User: The target is a phage tail assembly protein from Psychrobacter, or possibly one domain of it. Where on it does this antibody Fv sit?

Target sequence: MSKDTSAATIEELKEKDDATAPPALPINPDIETVEFDNPIIRGNLTIAEVNINKPKTGALRGLSLADLLKLDVDTVIKLVPRVSTPPLTENEVAALDPADFLSISTAVVGFFASKDQRAKARQEAETAKAEASPTA

Starting Fv: VH: EVQLVESGGGLVQPGGSLRLSCAASGFTYSYIAIHWVRKAPGKGLEWVARIILGSGNTRYADSVKGRFTISADTSKNTAYLQMNSLRAEDTAVYYCSRNRGDDAGLLAYWGQGTLVTVSS VL: DIQMTQSPSSLSASVGDRVTITCRASQDIRIVLAWYQEKPGKAPKLLIYSADTLESGVPSRFSGSRSGTDFTLTISSLQPEDFATYYCQQGYRLPLTFGQGTKVEIK

Computed backbone of the complex, before any changes:
Amino acid sequence: MSKDTSAATIEELKEKDDATAPPALPINPDIETVEFDNPIIRGNLTIAEVNINKPKTGALRGLSLADLLKLDVDTVIKLVPRVSTPPLTENEVAALDPADFLSISTAVVGFFASKDQRAKARQEAETAKAEASPTA
Amino acid sequence: EVQLVESGGGLVQPGGSLRLSCAASGFTYSYIAIHWVRKAPGKGLEWVARIILGSGNTRYADSVKGRFTISADTSKNTAYLQMNSLRAEDTAVYYCSRNRGDDAGLLAYWGQGTLVTVSS
Amino acid sequence: DIQMTQSPSSLSASVGDRVTITCRASQDIRIVLAWYQEKPGKAPKLLIYSADTLESGVPSRFSGSRSGTDFTLTISSLQPEDFATYYCQQGYRLPLTFGQGTKVEIK
Repeated sequence: MSKDTSAATIEELKEKDDATAPPALPINPDIETVEFDNPIIRGNLTIAEVNINKPKTGALRGLSLADLLKLDVDTVIKLVPRVSTPPLTENEVAALDPADFLSISTAVVGFFASKDQRAKARQEAETAKAEASPTA
Repeated sequence: EVQLVESGGGLVQPGGSLRLSCAASGFTYSYIAIHWVRKAPGKGLEWVARIILGSGNTRYADSVKGRFTISADTSKNTAYLQMNSLRAEDTAVYYCSRNRGDDAGLLAYWGQGTLVTVSS
Repeated sequence: DIQMTQSPSSLSASVGDRVTITCRASQDIRIVLAWYQEKPGKAPKLLIYSADTLESGVPSRFSGSRSGTDFTLTISSLQPEDFATYYCQQGYRLPLTFGQGTKVEIK
């Protein structure tokens, strides 16, 4: 069993609540979430979004980096199962709506930019989400 | 057994701020989404916000965008909802909820809720 | 946004009655629909997910079904502990949305 978090959480929260800003988001720049417009249905399980992990060189074995950078469909279908959480199958990747397939392909290829470039792009995207909506 | 405990609710004036916490008994990997859902007096359930652990990806209901911020500290197994510029219509019991398995939108585990009252 | 229209808003029934609650999605959500039970002072409890899959530990008198965008929760023989408010929820796309709820009262 884990810790008794009730009492410790209260004291820790008070130390952190200096009234100005929320805690920083726990962002890992080597993980990108892709939300599907058309979820994958796997029996009684729905996968409406996945995390794509930055491929290490070993995950690229048997694949052409040039083909990946060109968004070659067969290359993406083979790579995504190796780097998705939850892990997708090749058949599931092949059956994605084309817009969702493009989103996942873009997430994978985006990891080849520098960490600073990815952090800036992510921050700009999160700022746009937070600012996009009119009041309800 | 998965348990979620909310805290931080209370009485606040319009325009004020509160920070809610959701303490979890152990995060289980591989894919974890933490949601906030609220229930206003005399009304039904309304989804408020969600964060995906790891990536930090967030989404918000239109009614709270720009005013509320969801965050998490995995070292403390705790998610937070920072609520700013509070309005009377934000008065509700706030629940945190966590997905089960690989379905991020399946609200399988719920805390008991914390009451937020926004009133002069 | 996907709107969930739930009916009726309330109903009264006797122990042993068959109770049916319906929920209609404003667009196709395939099977991605869950049902929750809420009792006063307690958190919502998941009953059914993926339209017709019963959550572990939930009594078999609860069942769900789907016809297109119409979804049904059925309680085959109402028990005293089933006095509660029931909500449907779609998980197909964000924002997650709930029906307005159905309060089941025992006569």

Reply: The site is mostly strands and loops between target Asn28 and Asn51, plus Thr85, Pro86 and a helix near the C-terminus. Numbering runs sequentially along each chain, without an antibody scheme. All structures and outcomes here are computed predictions, untested by experiment.

User: What does heavy-chain Ala104 to Phe do?

Reply: Predicted affinity falls sharply. Alanine rests against target Glu49, while the phenylalanine variant has no reliable placement. The ring may be too bulky here. The starting design remains the baseline, which moves only when a trial improves on it.

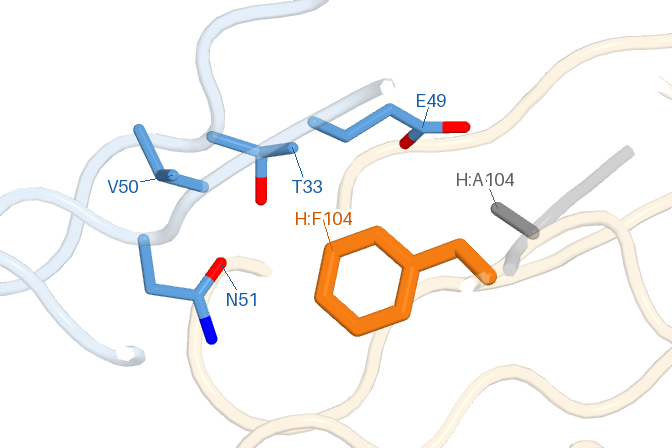
Heavy-chain Ala104 to Phe near target Glu49, with the old side chain gray, the new one orange and target residues blue. Throughout, dashed lines are the polar contacts of just the one model drawn; the description keeps to bonds found in a majority of the models.

User: And light-chain Tyr92 to Phe?

Reply: It is predicted to weaken binding. Both rings lie against target Pro39, but only tyrosine hydrogen-bonds to target Asn38, so losing the hydroxyl is the likely cost.

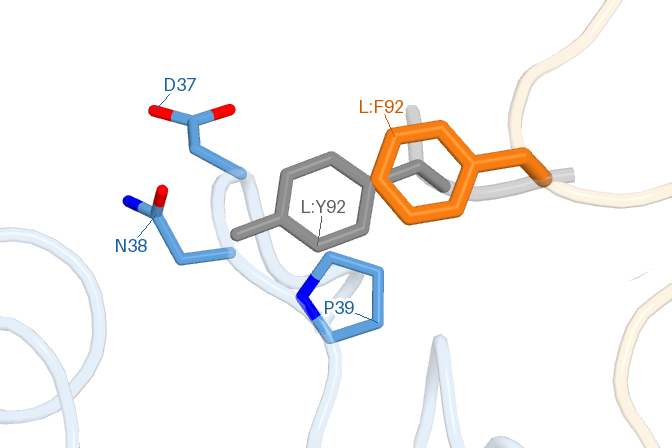
Light-chain Tyr92 to Phe beside target Asn38 and Pro39.

User: What about heavy-chain Tyr29 to Ser and Asp102 to Gly, with light-chain Gly91 to Asp?

Reply: Predicted affinity decreases greatly, and no dependable arrangement emerges. Heavy-chain Asp102 has the clearest contacts to lose, with target Leu45 and Pro86, but the trial cannot single out one change.

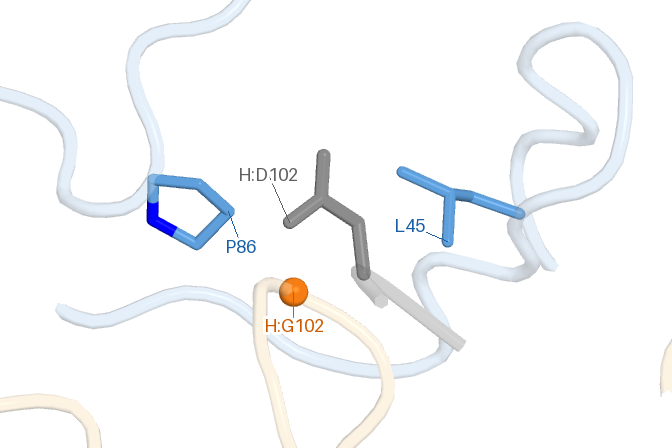
Heavy-chain Asp102 to Gly by target Leu45 and Pro86.

User: Heavy-chain Asp103 to Gly?

Reply: Predicted affinity falls. Aspartate sits against target Thr46, which glycine only grazes. The antibody shifts, and heavy-chain Ala104 loses target Glu49, suggesting that the side chain helps seat this loop.

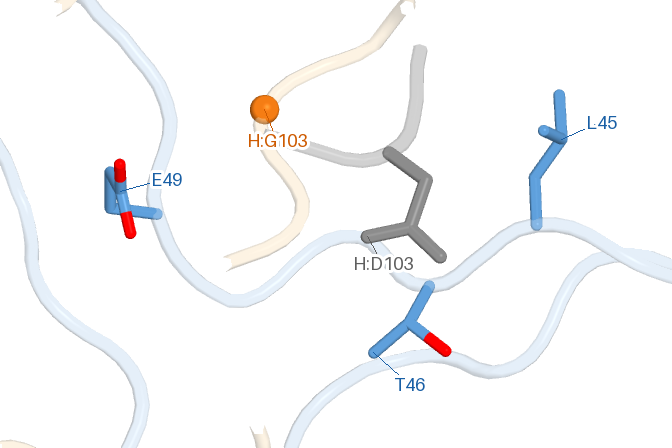
Heavy-chain Asp103 to Gly near target Leu45, Thr46 and Glu49.

User: How does light-chain Ile31 to Val fare?

Reply: The change is predicted to weaken binding. Both residues touch target Ile41, so the contacts offer no clear explanation, though the shorter valine may cover it less well.

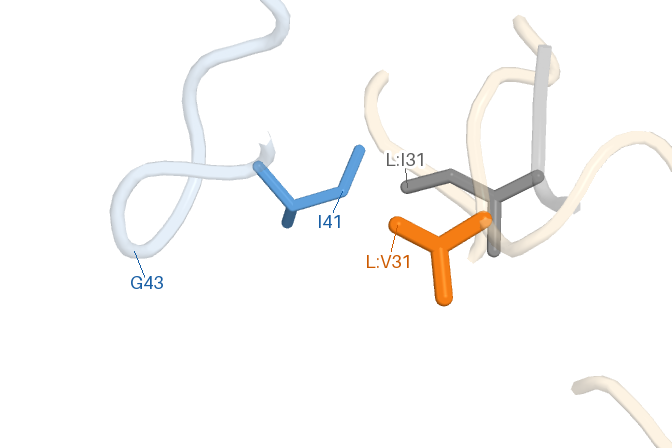
Light-chain Ile31 to Val near target Ile41 and Gly43.

User: Light-chain Gly91 to His?

Reply: Predicted affinity rises, making this the new baseline. Glycine brushes target Ala48, while histidine has no consistent target contact, so the effect is probably indirect. Heavy-chain Tyr31 gains a hydrogen bond to target Glu49, but that bond also appears in less favorable variants and cannot alone explain the result.

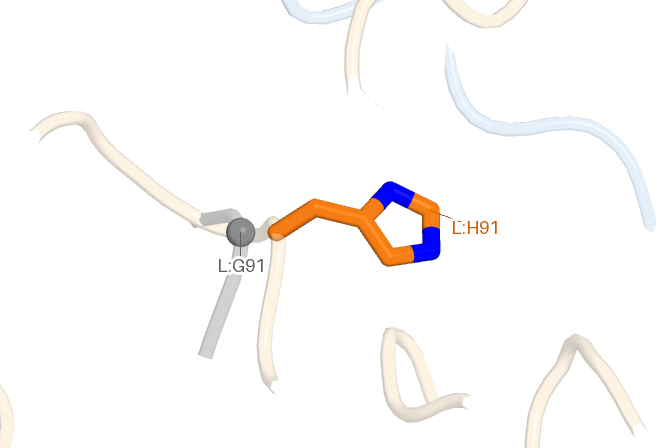
Light-chain Gly91 to His, with no target residue close enough to draw.

User: What happens with light-chain Arg30 to Tyr?

Reply: Predicted affinity decreases. Arginine lies against target Ile41, whereas tyrosine finds no lasting contact. The rigid ring may be unable to settle where the flexible chain does.

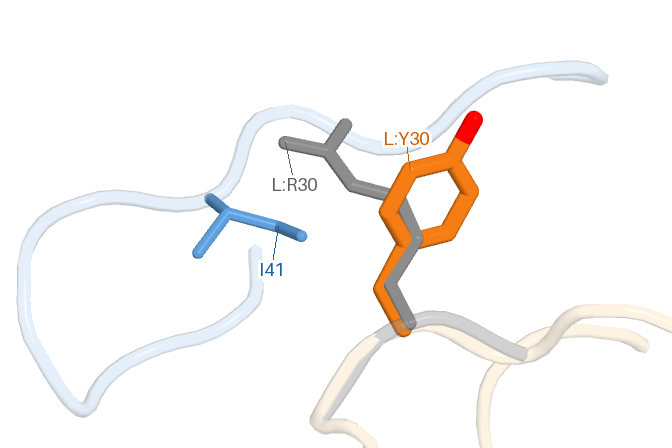
Light-chain Arg30 to Tyr near target Ile41, with the old binder overlaid on the new pose.

User: And heavy-chain Tyr31 to Glu?

Reply: This is predicted to weaken binding. Tyrosine hydrogen-bonds to target Glu49 and covers it along with Val50, Asn51 and Pro86. Glutamate manages only a hydrogen bond to target Asn51 and contact with Thr85. It probably loses the ring's broad coverage while bringing negative charge toward an acidic strand.

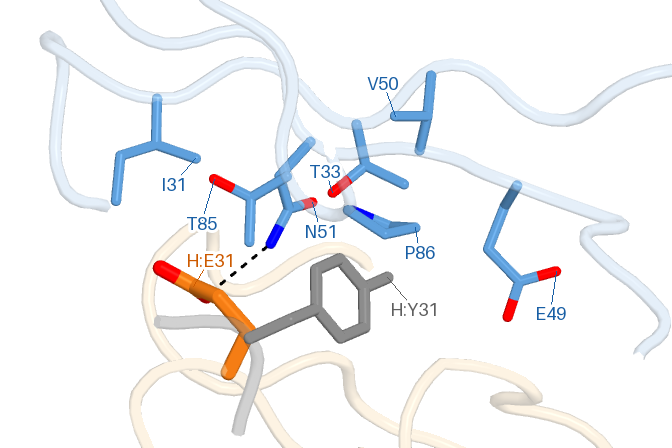
Heavy-chain Tyr31 to Glu among target Glu49, Val50, Asn51, Thr85 and Pro86.

User: Heavy-chain Asn57 to Asp?

Reply: Predicted affinity falls. Aspartate keeps the contact with target Thr33 and adds a salt bridge to Lys129, but sits close to target Glu49 and Glu126. Heavy-chain Arg50 also loses its salt bridge to target Glu35. Repulsion and that loss plausibly outweigh the new pairing.

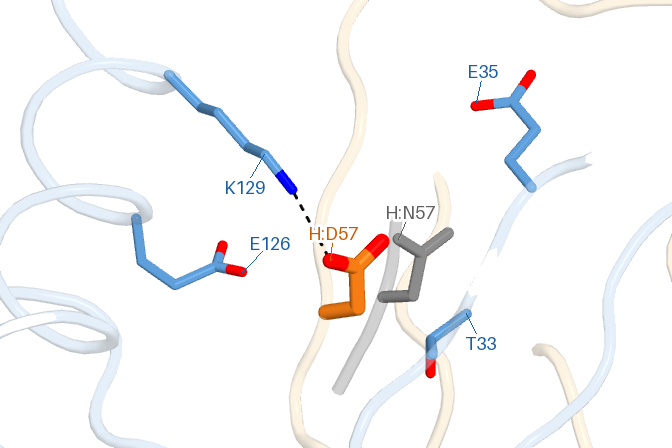
Heavy-chain Asn57 to Asp amid target Thr33, Glu35, Glu126 and Lys129.

User: What about heavy-chain Ile52 to His?

Reply: Predicted affinity is essentially unchanged, so the baseline stays. Histidine presses against target Thr33 and Glu49, which isoleucine only skims, but heavy-chain Tyr31 loses its packing against target Glu49 and Val50. The effects may cancel.

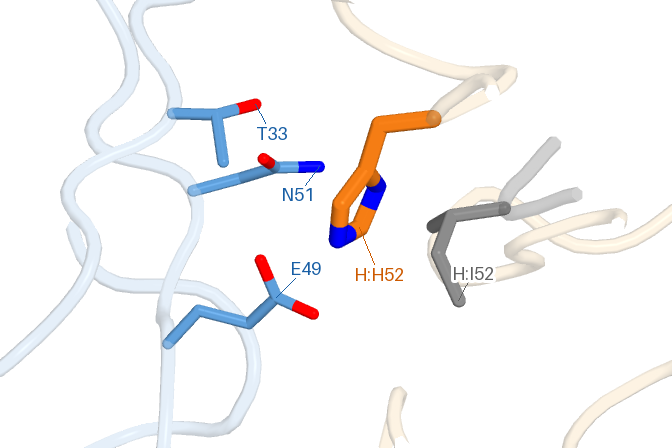
Heavy-chain Ile52 to His by target Thr33, Glu49 and Asn51.

User: What does light-chain Tyr92 to Phe do on the current baseline?

Reply: Predicted affinity holds about level, and tyrosine stays. In this baseline it has no hydrogen bond to target Asn38 to lose, and either ring meets target Pro39. The hydroxyl seems to matter only when it has a partner.

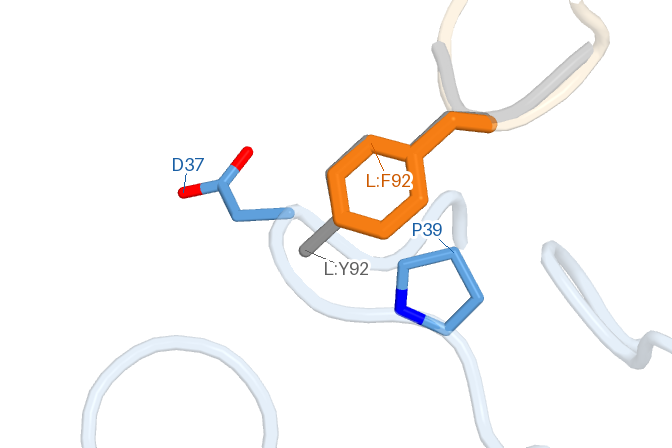
Light-chain Tyr92 to Phe near target Asp37 and Pro39, with the old binder overlaid on the new pose.

User: And light-chain Tyr92 to Met?

Reply: Predicted affinity decreases. Methionine still touches target Pro39, but the antibody shifts. A flat aromatic face probably supports proline better than a flexible chain does.

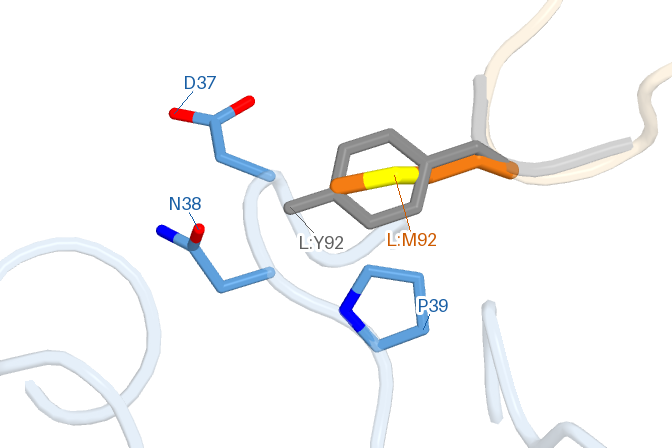
Light-chain Tyr92 to Met near target Asn38 and Pro39, with the old binder overlaid on the new pose.

User: How about heavy-chain Arg59 to His, with light-chain Tyr92 to Ile and Arg93 to Lys?

Reply: Together they are predicted to weaken binding greatly. Histidine replaces a salt bridge to target Glu35 with a hydrogen bond, isoleucine meets target Pro39 without a ring, and lysine loses arginine's bond to the target Asp37 backbone. The antibody also moves, and the individual effects cannot be separated.

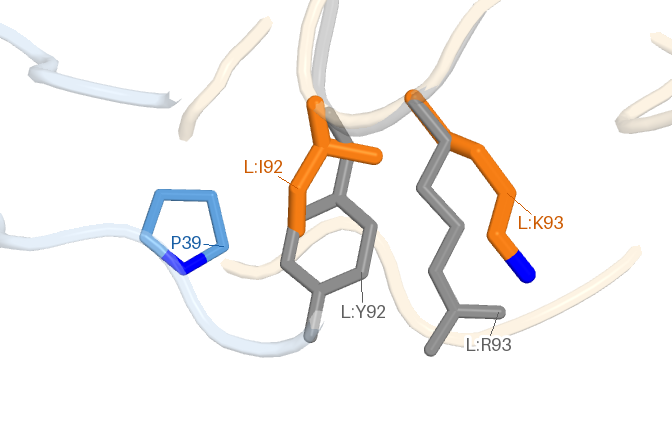
Light-chain Tyr92 to Ile and Arg93 to Lys near target Pro39, with the old binder overlaid on the new pose.

User: Light-chain Ile31 to Lys?

Reply: This is predicted to strengthen binding and becomes the baseline. Contact with target Ile41 gives way to a hydrogen bond with the target Gly43 backbone, though light-chain Ser50 loses its bond to the target Asn44 backbone. Lysine's reach and amino tip seem to suit this loop better than isoleucine or valine.

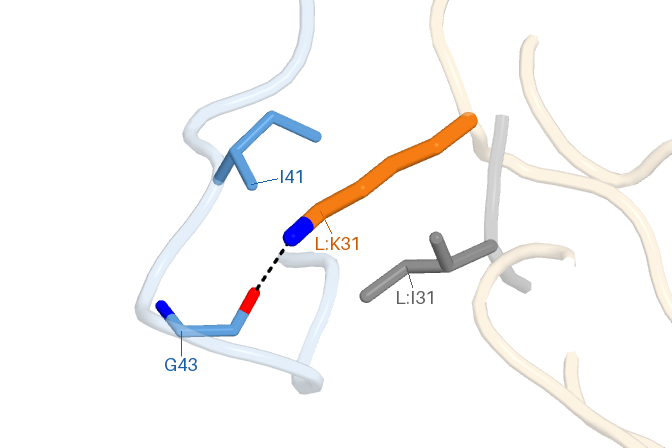
Light-chain Ile31 to Lys near target Ile41 and Gly43.

User: Heavy-chain Asn57 to Thr?

Reply: Predicted affinity falls. Threonine keeps the contact with target Thr33 and adds a hydrogen bond to it, but the antibody shifts and heavy-chain Asp102 loses target Leu45. The local gain may cost fit elsewhere.

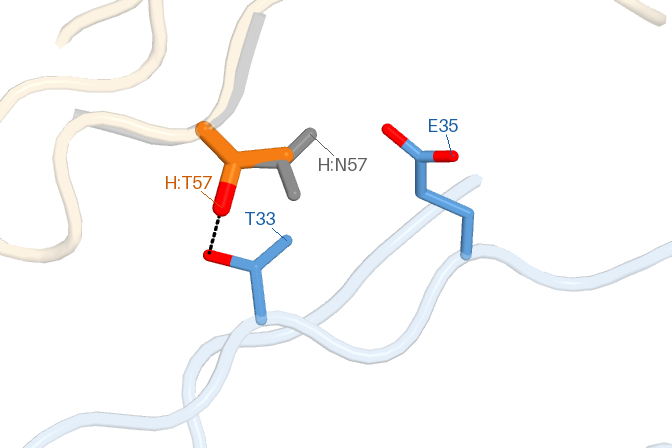
Heavy-chain Asn57 to Thr beside target Thr33 and Glu35.

User: What about heavy-chain Gly54 to Ala, with light-chain Arg30 to Asn and Arg93 to Lys?

Reply: Predicted affinity increases, and all three enter the baseline. Alanine, like glycine, touches the target only lightly, and asparagine keeps the contact with target Ile41. Lysine forms a salt bridge with target Asp37 in place of arginine's backbone bond. The antibody shifts, and heavy-chain Ser55 gains a backbone hydrogen bond with target Asn28. No single change can take the credit.

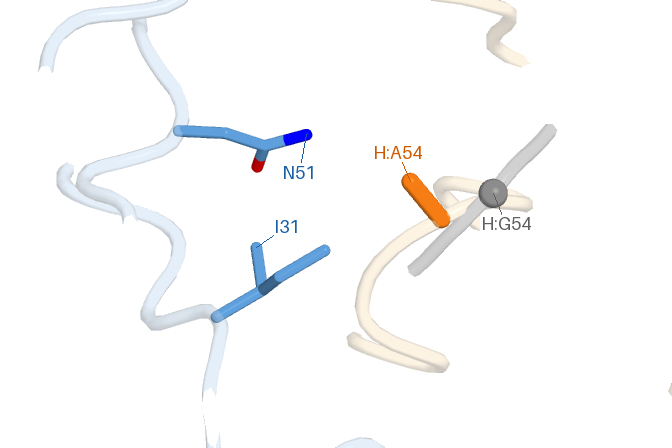
Heavy-chain Gly54 to Ala near target Ile31 and Asn51.

User: And heavy-chain Leu53 to Ile?

Reply: Predicted affinity barely moves, so leucine stays. Neither side chain contacts the target consistently, which probably explains the indifference.

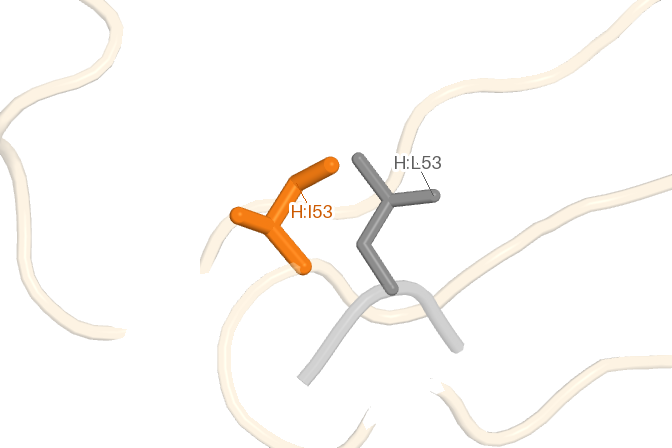
Heavy-chain Leu53 to Ile, with no target residue within drawing range.

User: Which design is best overall?

Reply: The one with heavy-chain Gly54 to Ala and light-chain Arg30 to Asn, Ile31 to Lys, Gly91 to His and Arg93 to Lys. Its predicted affinity is far above the starting design's, and its interface is confidently modelled.

Final Fv: VH: EVQLVESGGGLVQPGGSLRLSCAASGFTYSYIAIHWVRKAPGKGLEWVARIILASGNTRYADSVKGRFTISADTSKNTAYLQMNSLRAEDTAVYYCSRNRGDDAGLLAYWGQGTLVTVSS VL: DIQMTQSPSSLSASVGDRVTITCRASQDINKVLAWYQEKPGKAPKLLIYSADTLESGVPSRFSGSRSGTDFTLTISSLQPEDFATYYCQQHYKLPLTFGQGTKVEIK

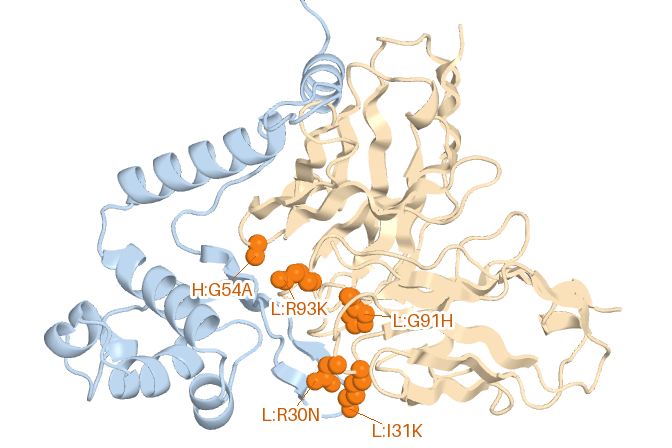
The final complex, with the target pale blue, the binder pale orange and side chains differing from the start as orange spheres.

User: What does this target want from a binder?

Reply: The predictions favor positive charge facing its acidic residues: heavy-chain Arg50 and Arg59 at target Glu35, Arg50 also at Glu49, and light-chain Lys93 at target Asp37, though none is tested alone. They favor aromatic rings at heavy-chain 31, over target Glu49 to Asn51 and Pro86, and at light-chain 92, against target Pro39.

Light-chain 31 does best with lysine reaching the target Gly43 backbone, and light-chain 91 with histidine, apparently indirectly. In the heavy chain, the predictions prefer neutral Asn57 by target Thr33, Asp103 against target Thr46, and small Ala104 by target Glu49.

They argue against negative charge at heavy-chain 31 or 57, threonine at heavy-chain 57, glycine at heavy-chain 103, and bulky rings at heavy-chain 104 or light-chain 30.